# Swapping side chains on a minibinder for an HD/PDEase domain

The target was an HD/PDEase domain-containing protein from Pleosporomycetidae.

Target sequence: MPSNDLDQLPVPRLPIREEDKRLFASINGFVHQYMSNYDNSHDYQHILRVLSNTNRIHQAELKADPSASYDTTAMFLAAALHDVGDHKYAKPGEDVEHQIANTLLHHGASKELALKVQTIVKHVSYSHEASNPQGVALCLEQHPELAIVQDADRLDAIGAVGIARTFSFGAAKMPDLPMGRTIDHFEEKLYRLAGIMKTASGREMARQRHEILMEFVDKMEELVNDSVIRESRERLK

Starting binder: SEEERRRERRRILREAEEVLGKFEGLSERDRKLGQLFFDFLKKAIEEPDEYGELSNDVLEMLLAVFRKMRRQAKAR

Backbone model:
């Protein structure tokens, strides 16, 4: 019955080509159902926030450089699909390497668009970039849409939203909060995200979110007596 | 409406205060954790973020997390 509610999903108005709006709506319905299968209703809200961030960054980048050009269909499809085929959700035997392209083809996308979106999505995650920085750099040169989608996704991992998401995942599985493992996650991954933003607009939006994250972690660290967080905060200024 | 958003934020804060009160029978660490998270949620409501005020869906997520933290603390 999710397909019957496709027009009622709370999706921001996006600058997608008229001929591609039905494809996007179909994919949005698929993502809504896909995210519900992992028993986490907040994951679809993450997709909605990333779509909104993508639009905001895109508009700000065009304002700063009106001669810039982006494939908005590919960009917003990549934002919608960026968590589909994530290895941490994959079951053994699933073909996660081609799931994005296969999904897009099934919903009527051209082969060219399906492969382009799959390529962009493959390079969005921080974990992938950390392990394959040269591949991400090449993809950024070929597909500037990746820079906007990366920044949009990473903005949702920091600030008040990032804190909420981190504790939502951890509170169900790790009852001792705040823990050294939670602090390690903030320091090992989330502190780095503001410093690796690819667009000028993404960097500016990330700055305030990063300050919120650091203030919270400083207070949490006072409970567990760790001065390392204060030193990290000073270095990031 | 803007008035509905303000009313909803006040509701969320009031409910968070109720959750904080339920930490009183718990360990010192759990009480301090509850206070830390409550103070964070209050600041998130009362101060704009870099994109304006947080949306109500994020504030609801924070409240839900706070309730879950309280339930987890009681189970220990």
């Amino acid at each position: 019955m999710p397909s019957n509610d496709l027009d009622q999903l709370p999706v921001p108005r996006l600058p997608i080509r008229e001929e591609d709006k039905r494809l996007f709506a179909s994919i949005n319905g698929f993502v809504h159902q896909y995210m519900s299968n992992y028993d986490n209703s907040h994951d679809y809200q993450h997709i909605l926030r990333v779509l909104s961030n993508t639009n905001r960054i895109h508009q700000a980048e065009l304002k700063a450089d009106p001669s810039a050009s982006y494939d908005t269909t590919a960009m917003f499809l990549a934002a919608a699909l960026h968590d589909v085929g994530d290895h941490k959700y994959a079951k053994p035997g699933e073909d996660v390497e081609h799931q994005i392209a296969n999904t897009l083809l099934h919903h009527g996308a051209s082969k060219e668009l399906a492969l382009k979106v799959q390529t962009i999505v493959k390079h969005v995650s921080y974990s992938h970039e950390a392990s394959n920085p040269q591949g991400v750099a090449l993809c950024l040169e070929q597909h500037p849409e990746l820079a906007i989608v990366q920044d949009a996704d990473r903005l949702d991992a920091i600030g008040a939203v990032g804190i909420a998401r981190t504790f939502s995942f951890g509170a169900a599985k790790m009852p001792d909060l705040p823990m050294g493992r939670t602090i390690d996650h903030f320091e090992e991954k989330l502190y780095r995200l503001a410093g690796i933003m690819k667009t000028a607009s993404g960097r500016e939006m990330a700055r305030q979110r990063h300050e919120i994250l650091m203030e919270f972690v400083d207070k949490m660290e006072e409970l567990v007596n760790d001065s390392v967080i204060r030193e990290s905060r000073e270095r990031l200024k | 409406s803007e008035e509905e958003r303000r009313r909803e934020r006040r509701r969320i804060l009031r409910e968070a205060e109720e959750v904080l009160g339920k930490f009183e029978g718990l360990s010192e660490r759990d009480r301090k954790l509850g206070q830390l998270f409550f103070d964070f949620l209050k600041k998130a409501i009362e101060e704009p973020d870099e994109y304006g005020e947080l949306s109500n869906d994020v504030l609801e997520m924070l409240l839900a997390v706070f309730r879950k933290m309280r339930r987890q603390a009681k189970a220990r």

Every structure and outcome here came from computer prediction, and none was measured in an experiment.

## Trial 1: arginine 29 to glutamate, leucine 54 to valine, serine 55 to proline

Together, these binder swaps were predicted to boost binding, and the variant became the incumbent, the design to beat. In the binder's loop, Pro55 rested against the target's Arg49, where serine had found no lasting partner, while the shorter Val54 only grazed target Ala160. Position 29, on helix 2, stayed unengaged. Proline may have stiffened the loop, but the binder also shifted, and no swap could be credited alone.

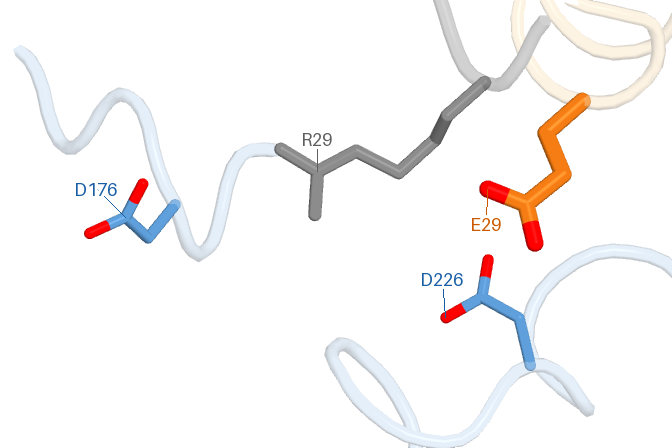
Arginine 29 to glutamate near target Asp176 and Asp226, with the old side chain gray, the new one orange and target residues blue. The close-ups each come from a single predicted structure, whose polar contacts are dashed; the description keeps to bonds found in a majority of the models.

## Trial 2: glutamate 29 to leucine, glycine 52 to valine, valine 65 to serine

This set was computed to be roughly neutral, so the incumbent stayed. Leu29 reached the target's Leu223 and Ser227, and loop residue Val52 met target Ile212. On helix 3, Ser65 traded packing against target Phe167 and Ser168 for a hydrogen bond to the target's Ala164 backbone. The loop also lost its hydrogen bonds to target Gln208, so gains and losses perhaps cancelled.

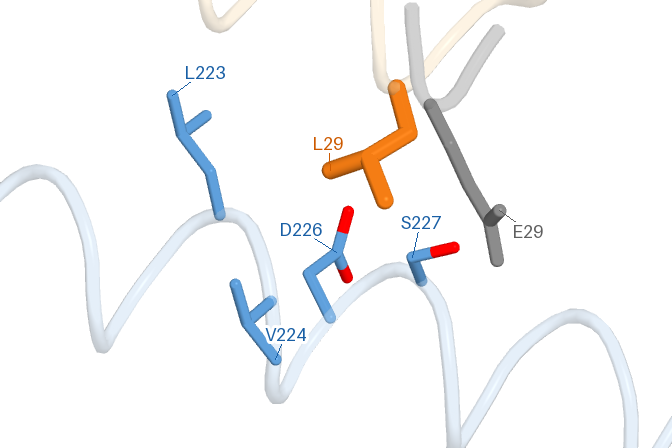
Glutamate 29 to leucine, with target Leu223, Val224 and Ser227.

## Trial 3: glutamate 50 to leucine, aspartate 57 to tyrosine

The pair was predicted to be severely damaging. Glu50 had made a backbone hydrogen bond with target Gln208, while Asp57, on helix 3, had touched target Gln45 and formed a salt bridge with target Arg49. With both acids gone, the binder could not be placed reliably.

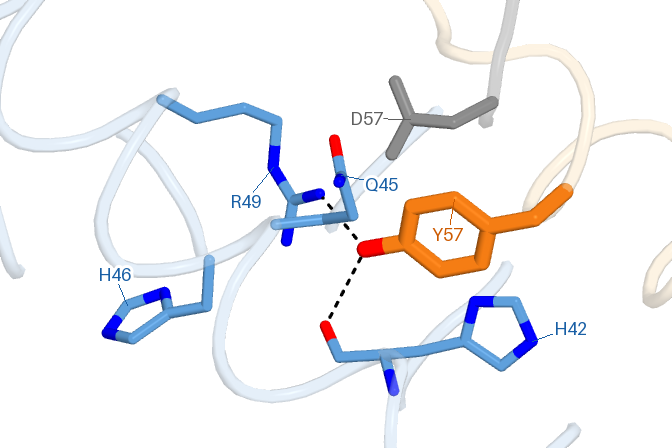
Aspartate 57 to tyrosine, with target Gln45 and Arg49.

## Trial 4: tyrosine 51 to glutamate, leucine 62 to methionine

These swaps were computed to be unfavorable. In the loop, Tyr51 had lain against target Ile212, whereas glutamate formed a salt bridge with target Arg209. On helix 3, Met62 only brushed target Ala164, where leucine had packed. The new charge pairing apparently did not repay the lost nonpolar contact.

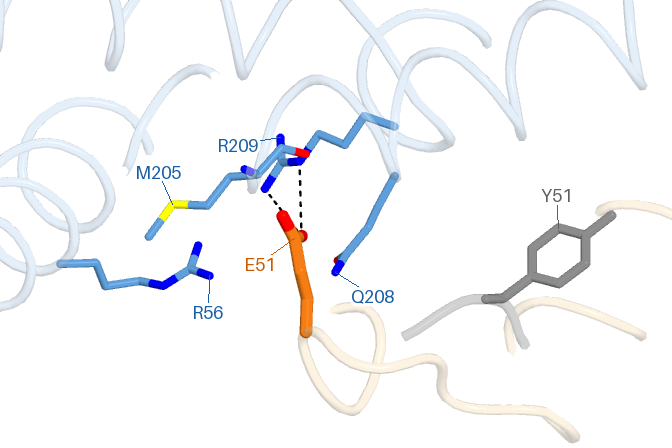
Tyrosine 51 to glutamate, with target Gln208 and Arg209.

## Trial 5: aspartate 57 to methionine

This lone swap was predicted to diminish binding sharply, leaving no dependable placement. Methionine could offer packing to the target's Gln45 but no charge for its Arg49, which suggested that the salt bridge was an anchor.

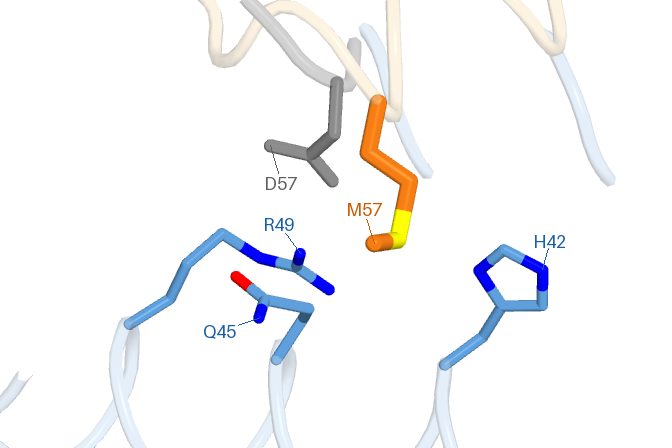
Aspartate 57 to methionine, with target His42, Gln45 and Arg49.

## Trial 6: glutamate 50 to aspartate, alanine 64 to aspartate

Predicted to be advantageous, both swaps joined the incumbent. Asp50 kept the loop's backbone hydrogen bond with target Gln208, and position 64, on helix 3, had no persistent partner before or after. The contacts did not explain the gain.

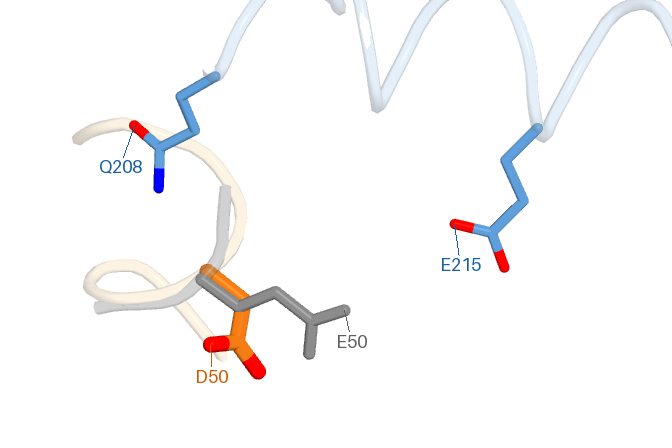
Glutamate 50 to aspartate, with target Gln208 and Glu215.

## Trial 7: leucine 26 to phenylalanine

This swap was predicted to boost binding greatly and was carried forward. Neither side chain at this loop position held on to the target. Nearby, however, the binder's Asp30 gained contact with target Pro178 and a hydrogen bond to the target's Met179 backbone, and binder Leu33 reached target Met220, although some contacts elsewhere lapsed. The larger ring may have acted indirectly, by adjusting how helix 2 sat.

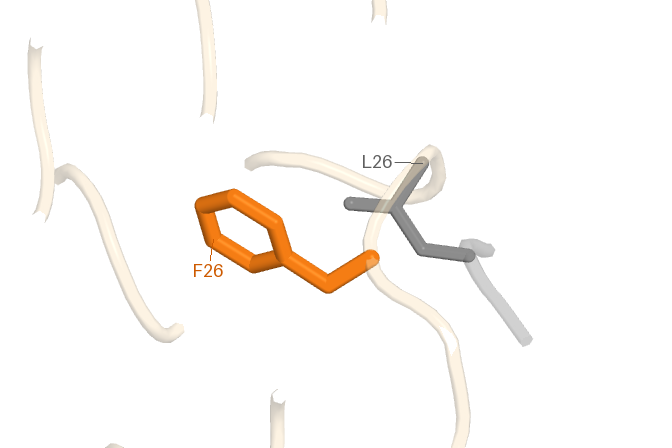
Leucine 26 to phenylalanine, with no target residue near enough to draw.

## Trial 8: leucine 33 to glutamine, valine 54 to threonine

The combination was computed to be highly unfavorable, and no trustworthy complex emerged. Leu33 had nestled among the target's Met179, Met220 and Leu223, while Val54 had only skimmed target Ala160. A polar amide in that greasy patch was the likelier cause, though the swaps were not separated.

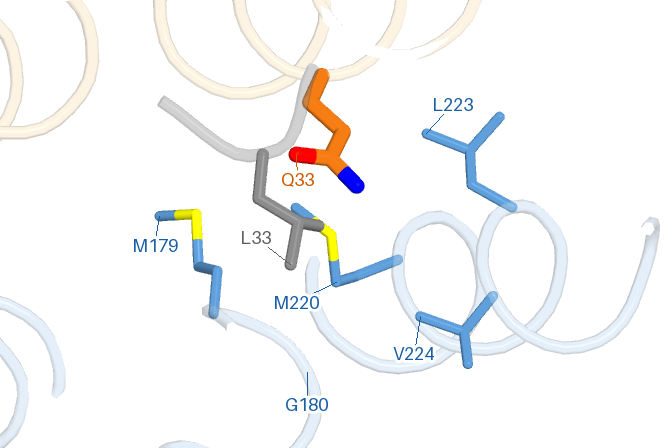
Leucine 33 to glutamine, with target Met179, Met220 and Leu223.

## Trial 9: glutamate 29 to arginine, leucine 33 to isoleucine, tyrosine 51 to aspartate

These swaps were predicted to diminish binding steeply. The binder moved, with Arg29 forming a salt bridge to target Asp226 and Asp51 another to target Arg209. Meanwhile, position 33 lost target Met179 and position 51 left target Ile212. Again, new salt bridges seemed a poor exchange for hydrophobic fit.

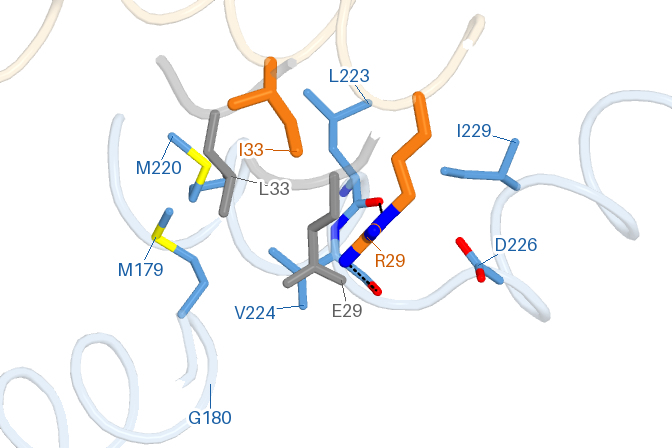
Leucine 33 to isoleucine and glutamate 29 to arginine, with target Met220, Leu223 and Asp226.

## Trial 10: glycine 34 to alanine, valine 54 to leucine, lysine 68 to glutamine

This trio was predicted to be very damaging. Leu54 regained packing against target Ala160, and Gln68, on helix 3, kept target Ala171 while adding target Met179. Yet Ala34 lost glycine's faint touch on that methionine, and binder Asp30 let go of the target's Pro178 and Met179 backbone. Crowding there was one possible reason.

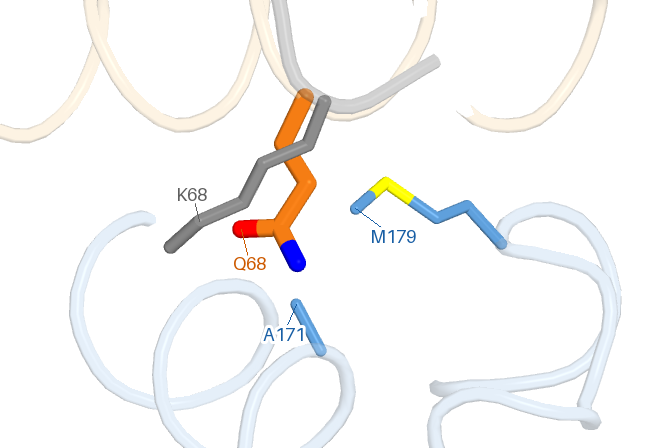
Lysine 68 to glutamine, with target Ala171 and Met179.

## Trial 11: leucine 36 to methionine, glutamate 53 to aspartate, lysine 68 to histidine

The set was computed to be unfavorable. On helix 2, Met36 kept leucine's target partners, Phe216, Lys219, Met220 and Leu223, while the shorter Asp53 lost a glancing contact with target Val161. His68 spread onto target Pro175 and Met179, possibly disturbing binder Asp30, whose hold slipped again.

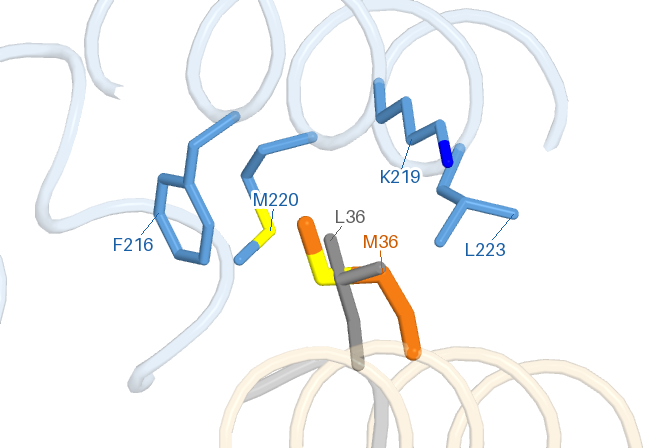
Leucine 36 to methionine, with target Phe216, Lys219, Met220 and Leu223.

## Trial 12: glycine 34 to asparagine, leucine 36 to arginine

These helix 2 swaps were predicted to be deeply damaging, and the binder's position became uncertain. Arginine brought positive charge to a largely hydrophobic site beside target Lys219, and asparagine added bulk where glycine had grazed target Met179. Either could have been responsible.

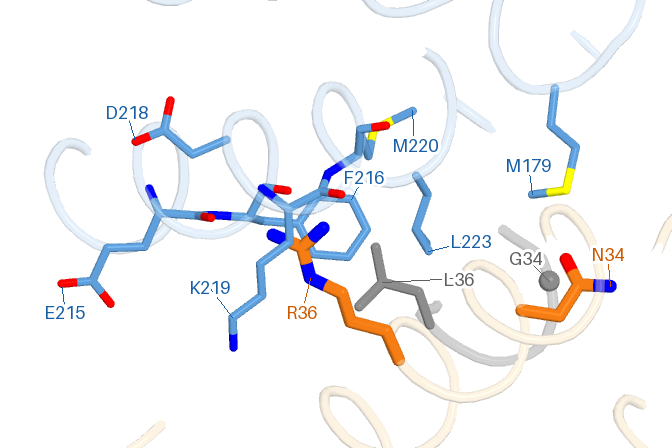
Leucine 36 to arginine and glycine 34 to asparagine, overlaid on the earlier pose with target Met179, Phe216 and Lys219.

## Trial 13: methionine 61 to aspartate, glutamine 72 to glutamate

This helix 3 pair was computed to be strongly unfavorable. Met61 had stretched across the target's Asn40, Ala164, Arg165 and Ser168, but aspartate scarcely reached the serine. Glu72 lost glutamine's hydrogen bond to target Asp176, which a second acid would tend to repel. Both changes plausibly contributed.

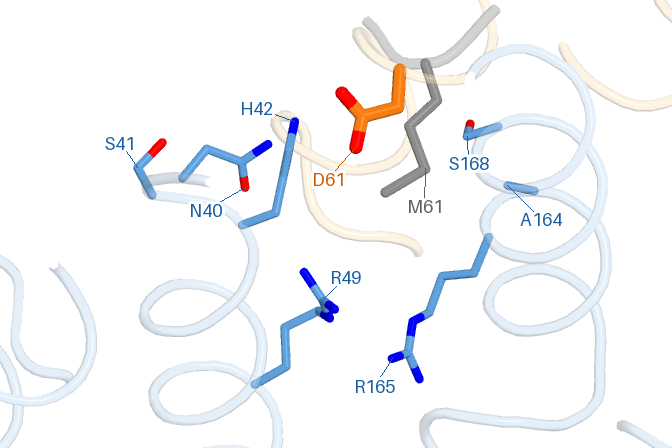
Methionine 61 to aspartate, with target Asn40, Ala164, Arg165 and Ser168.

## Trial 14: phenylalanine 40 to leucine, valine 54 to tyrosine, glutamine 72 to tyrosine

Together these were predicted to diminish binding. On helix 2, Leu40 retained target Ala160, Ile163 and Phe216 but missed target Ile212, which the ring had reached. Tyr54 made only light contacts, and Tyr72 gave up the hydrogen bond to target Asp176 while gaining nonpolar neighbors. The binder also shifted, obscuring each swap's share.

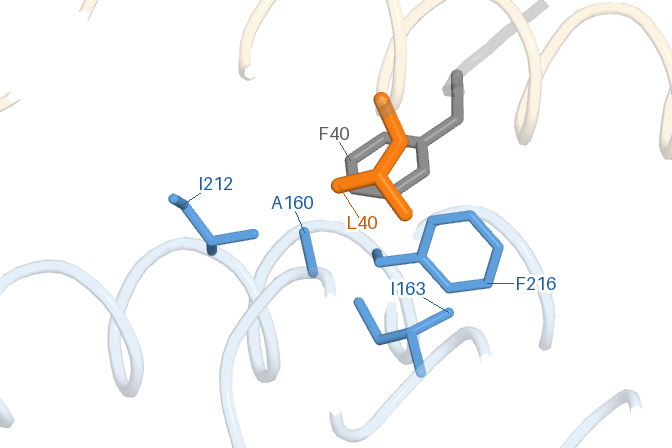
Phenylalanine 40 to leucine, with target Ala160, Ile163, Ile212 and Phe216.

## Trial 15: aspartate 57 to leucine

Leucine here was predicted to be severely damaging, with no reliable binding arrangement. Like tyrosine and methionine before it, it could not form a salt bridge with target Arg49, strengthening the inference that this position needed negative charge.

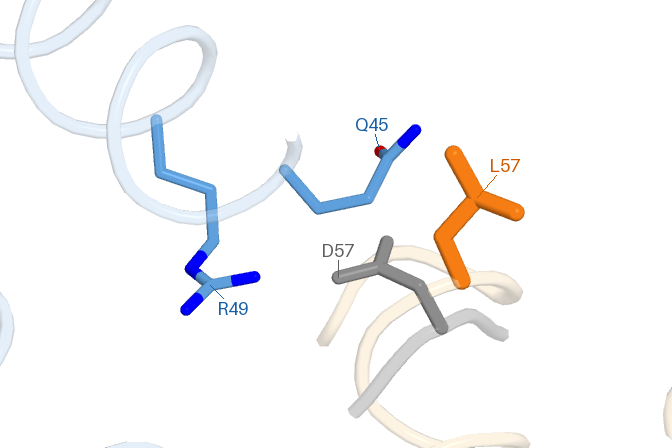
Aspartate 57 to leucine, overlaid on the earlier pose with target Gln45 and Arg49.

## Trial 16: valine 58 to alanine, lysine 68 to leucine

These helix 3 swaps were computed to be very unfavorable. The smaller Ala58 kept target Val161 but lost target Arg49, perhaps leaving the neighboring salt bridge less supported. Leu68 added target Leu177, yet binder Asp30 lost its hydrogen bond and binder Leu33 parted from target Met220.

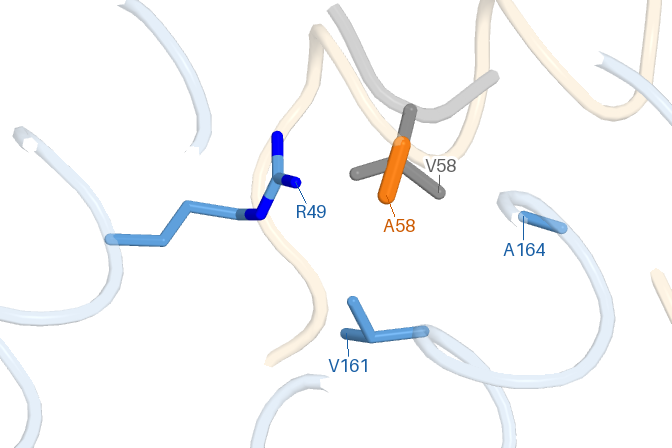
Valine 58 to alanine, with target Arg49, Val161 and Ala164.

## Trial 17: tyrosine 51 to glutamine

On its own, this swap was predicted to diminish binding greatly. Gln51 left the target's Ile212 for its Arg56 and Met205, and the binder changed position. Glutamate and aspartate had also abandoned that isoleucine, so the aromatic ring probably helped seat the loop.

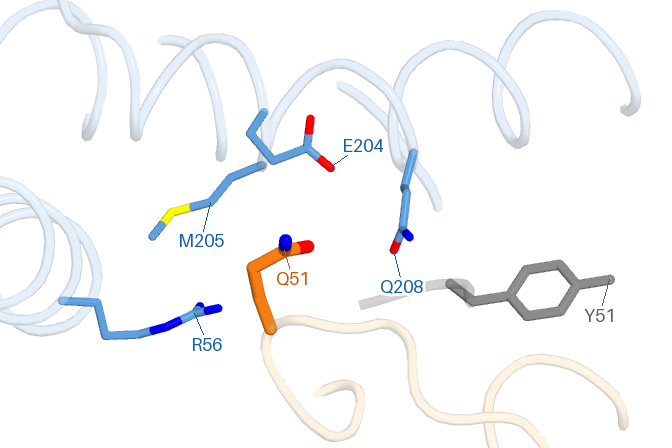
Tyrosine 51 to glutamine, with target Arg56, Met205 and Gln208.

## Trial 18: lysine 68 to phenylalanine

The swap was computed to be unfavorable. Phe68 kept target Ala171 and added target Pro175 and Met179, but binder Asp30 lost its grip on the target's Pro178 and Met179 backbone. Every replacement at 68 came with that loss, suggesting competition for this stretch of the target, although distant swaps produced it too.

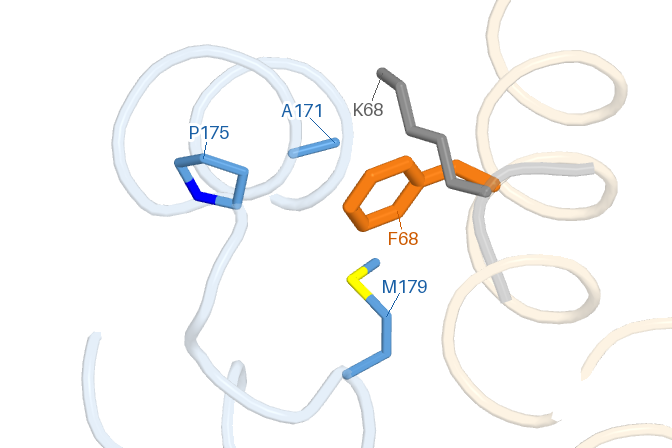
Lysine 68 to phenylalanine, with target Ala171, Pro175 and Met179.

## The final design and what the predictions favored

The incumbent from trial 7 was the best overall, with a confidently modelled interface and far better predicted binding than the start. It carried the new residues Phe26, Glu29, Asp50, Val54, Pro55 and Asp64, the last now hydrogen-bonded to target Asn40.

Final binder: SEEERRRERRRILREAEEVLGKFEGFSEEDRKLGQLFFDFLKKAIEEPDDYGEVPNDVLEMLLDVFRKMRRQAKAR

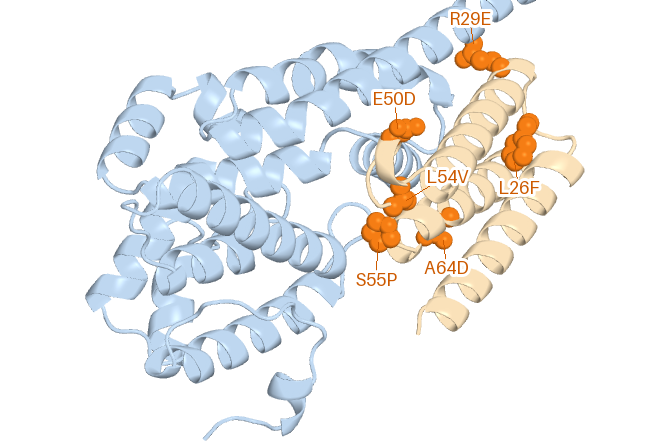
The whole final complex, with the target pale blue, the binder pale orange and side chains that differ from the start as orange spheres.

The predictions favored a hydrophobic face on binder helix 2: leucines at 33 and 36 against target Met220 and Leu223, and phenylalanines at 37 (never varied) and 40 around target Ile163. In the binder's loops, they favored aromatic rings at 51, against target Ile212, and at 26, which seemed to help Asp30 reach the target's Met179 backbone.

On helix 3, the clearest preference was for aspartate at 57, opposite target Arg49, and lysine at 68 outdid phenylalanine. Combined swaps pointed more tentatively to valine at 58, a long nonpolar chain at 61 and a hydrogen-bond donor at 72.

The predictions argued against removing the charge at 57, putting polar groups on the hydrophobic face, trading the ring at 51 for polar contacts, or adding contacts at 68 at the expense of those made by Asp30.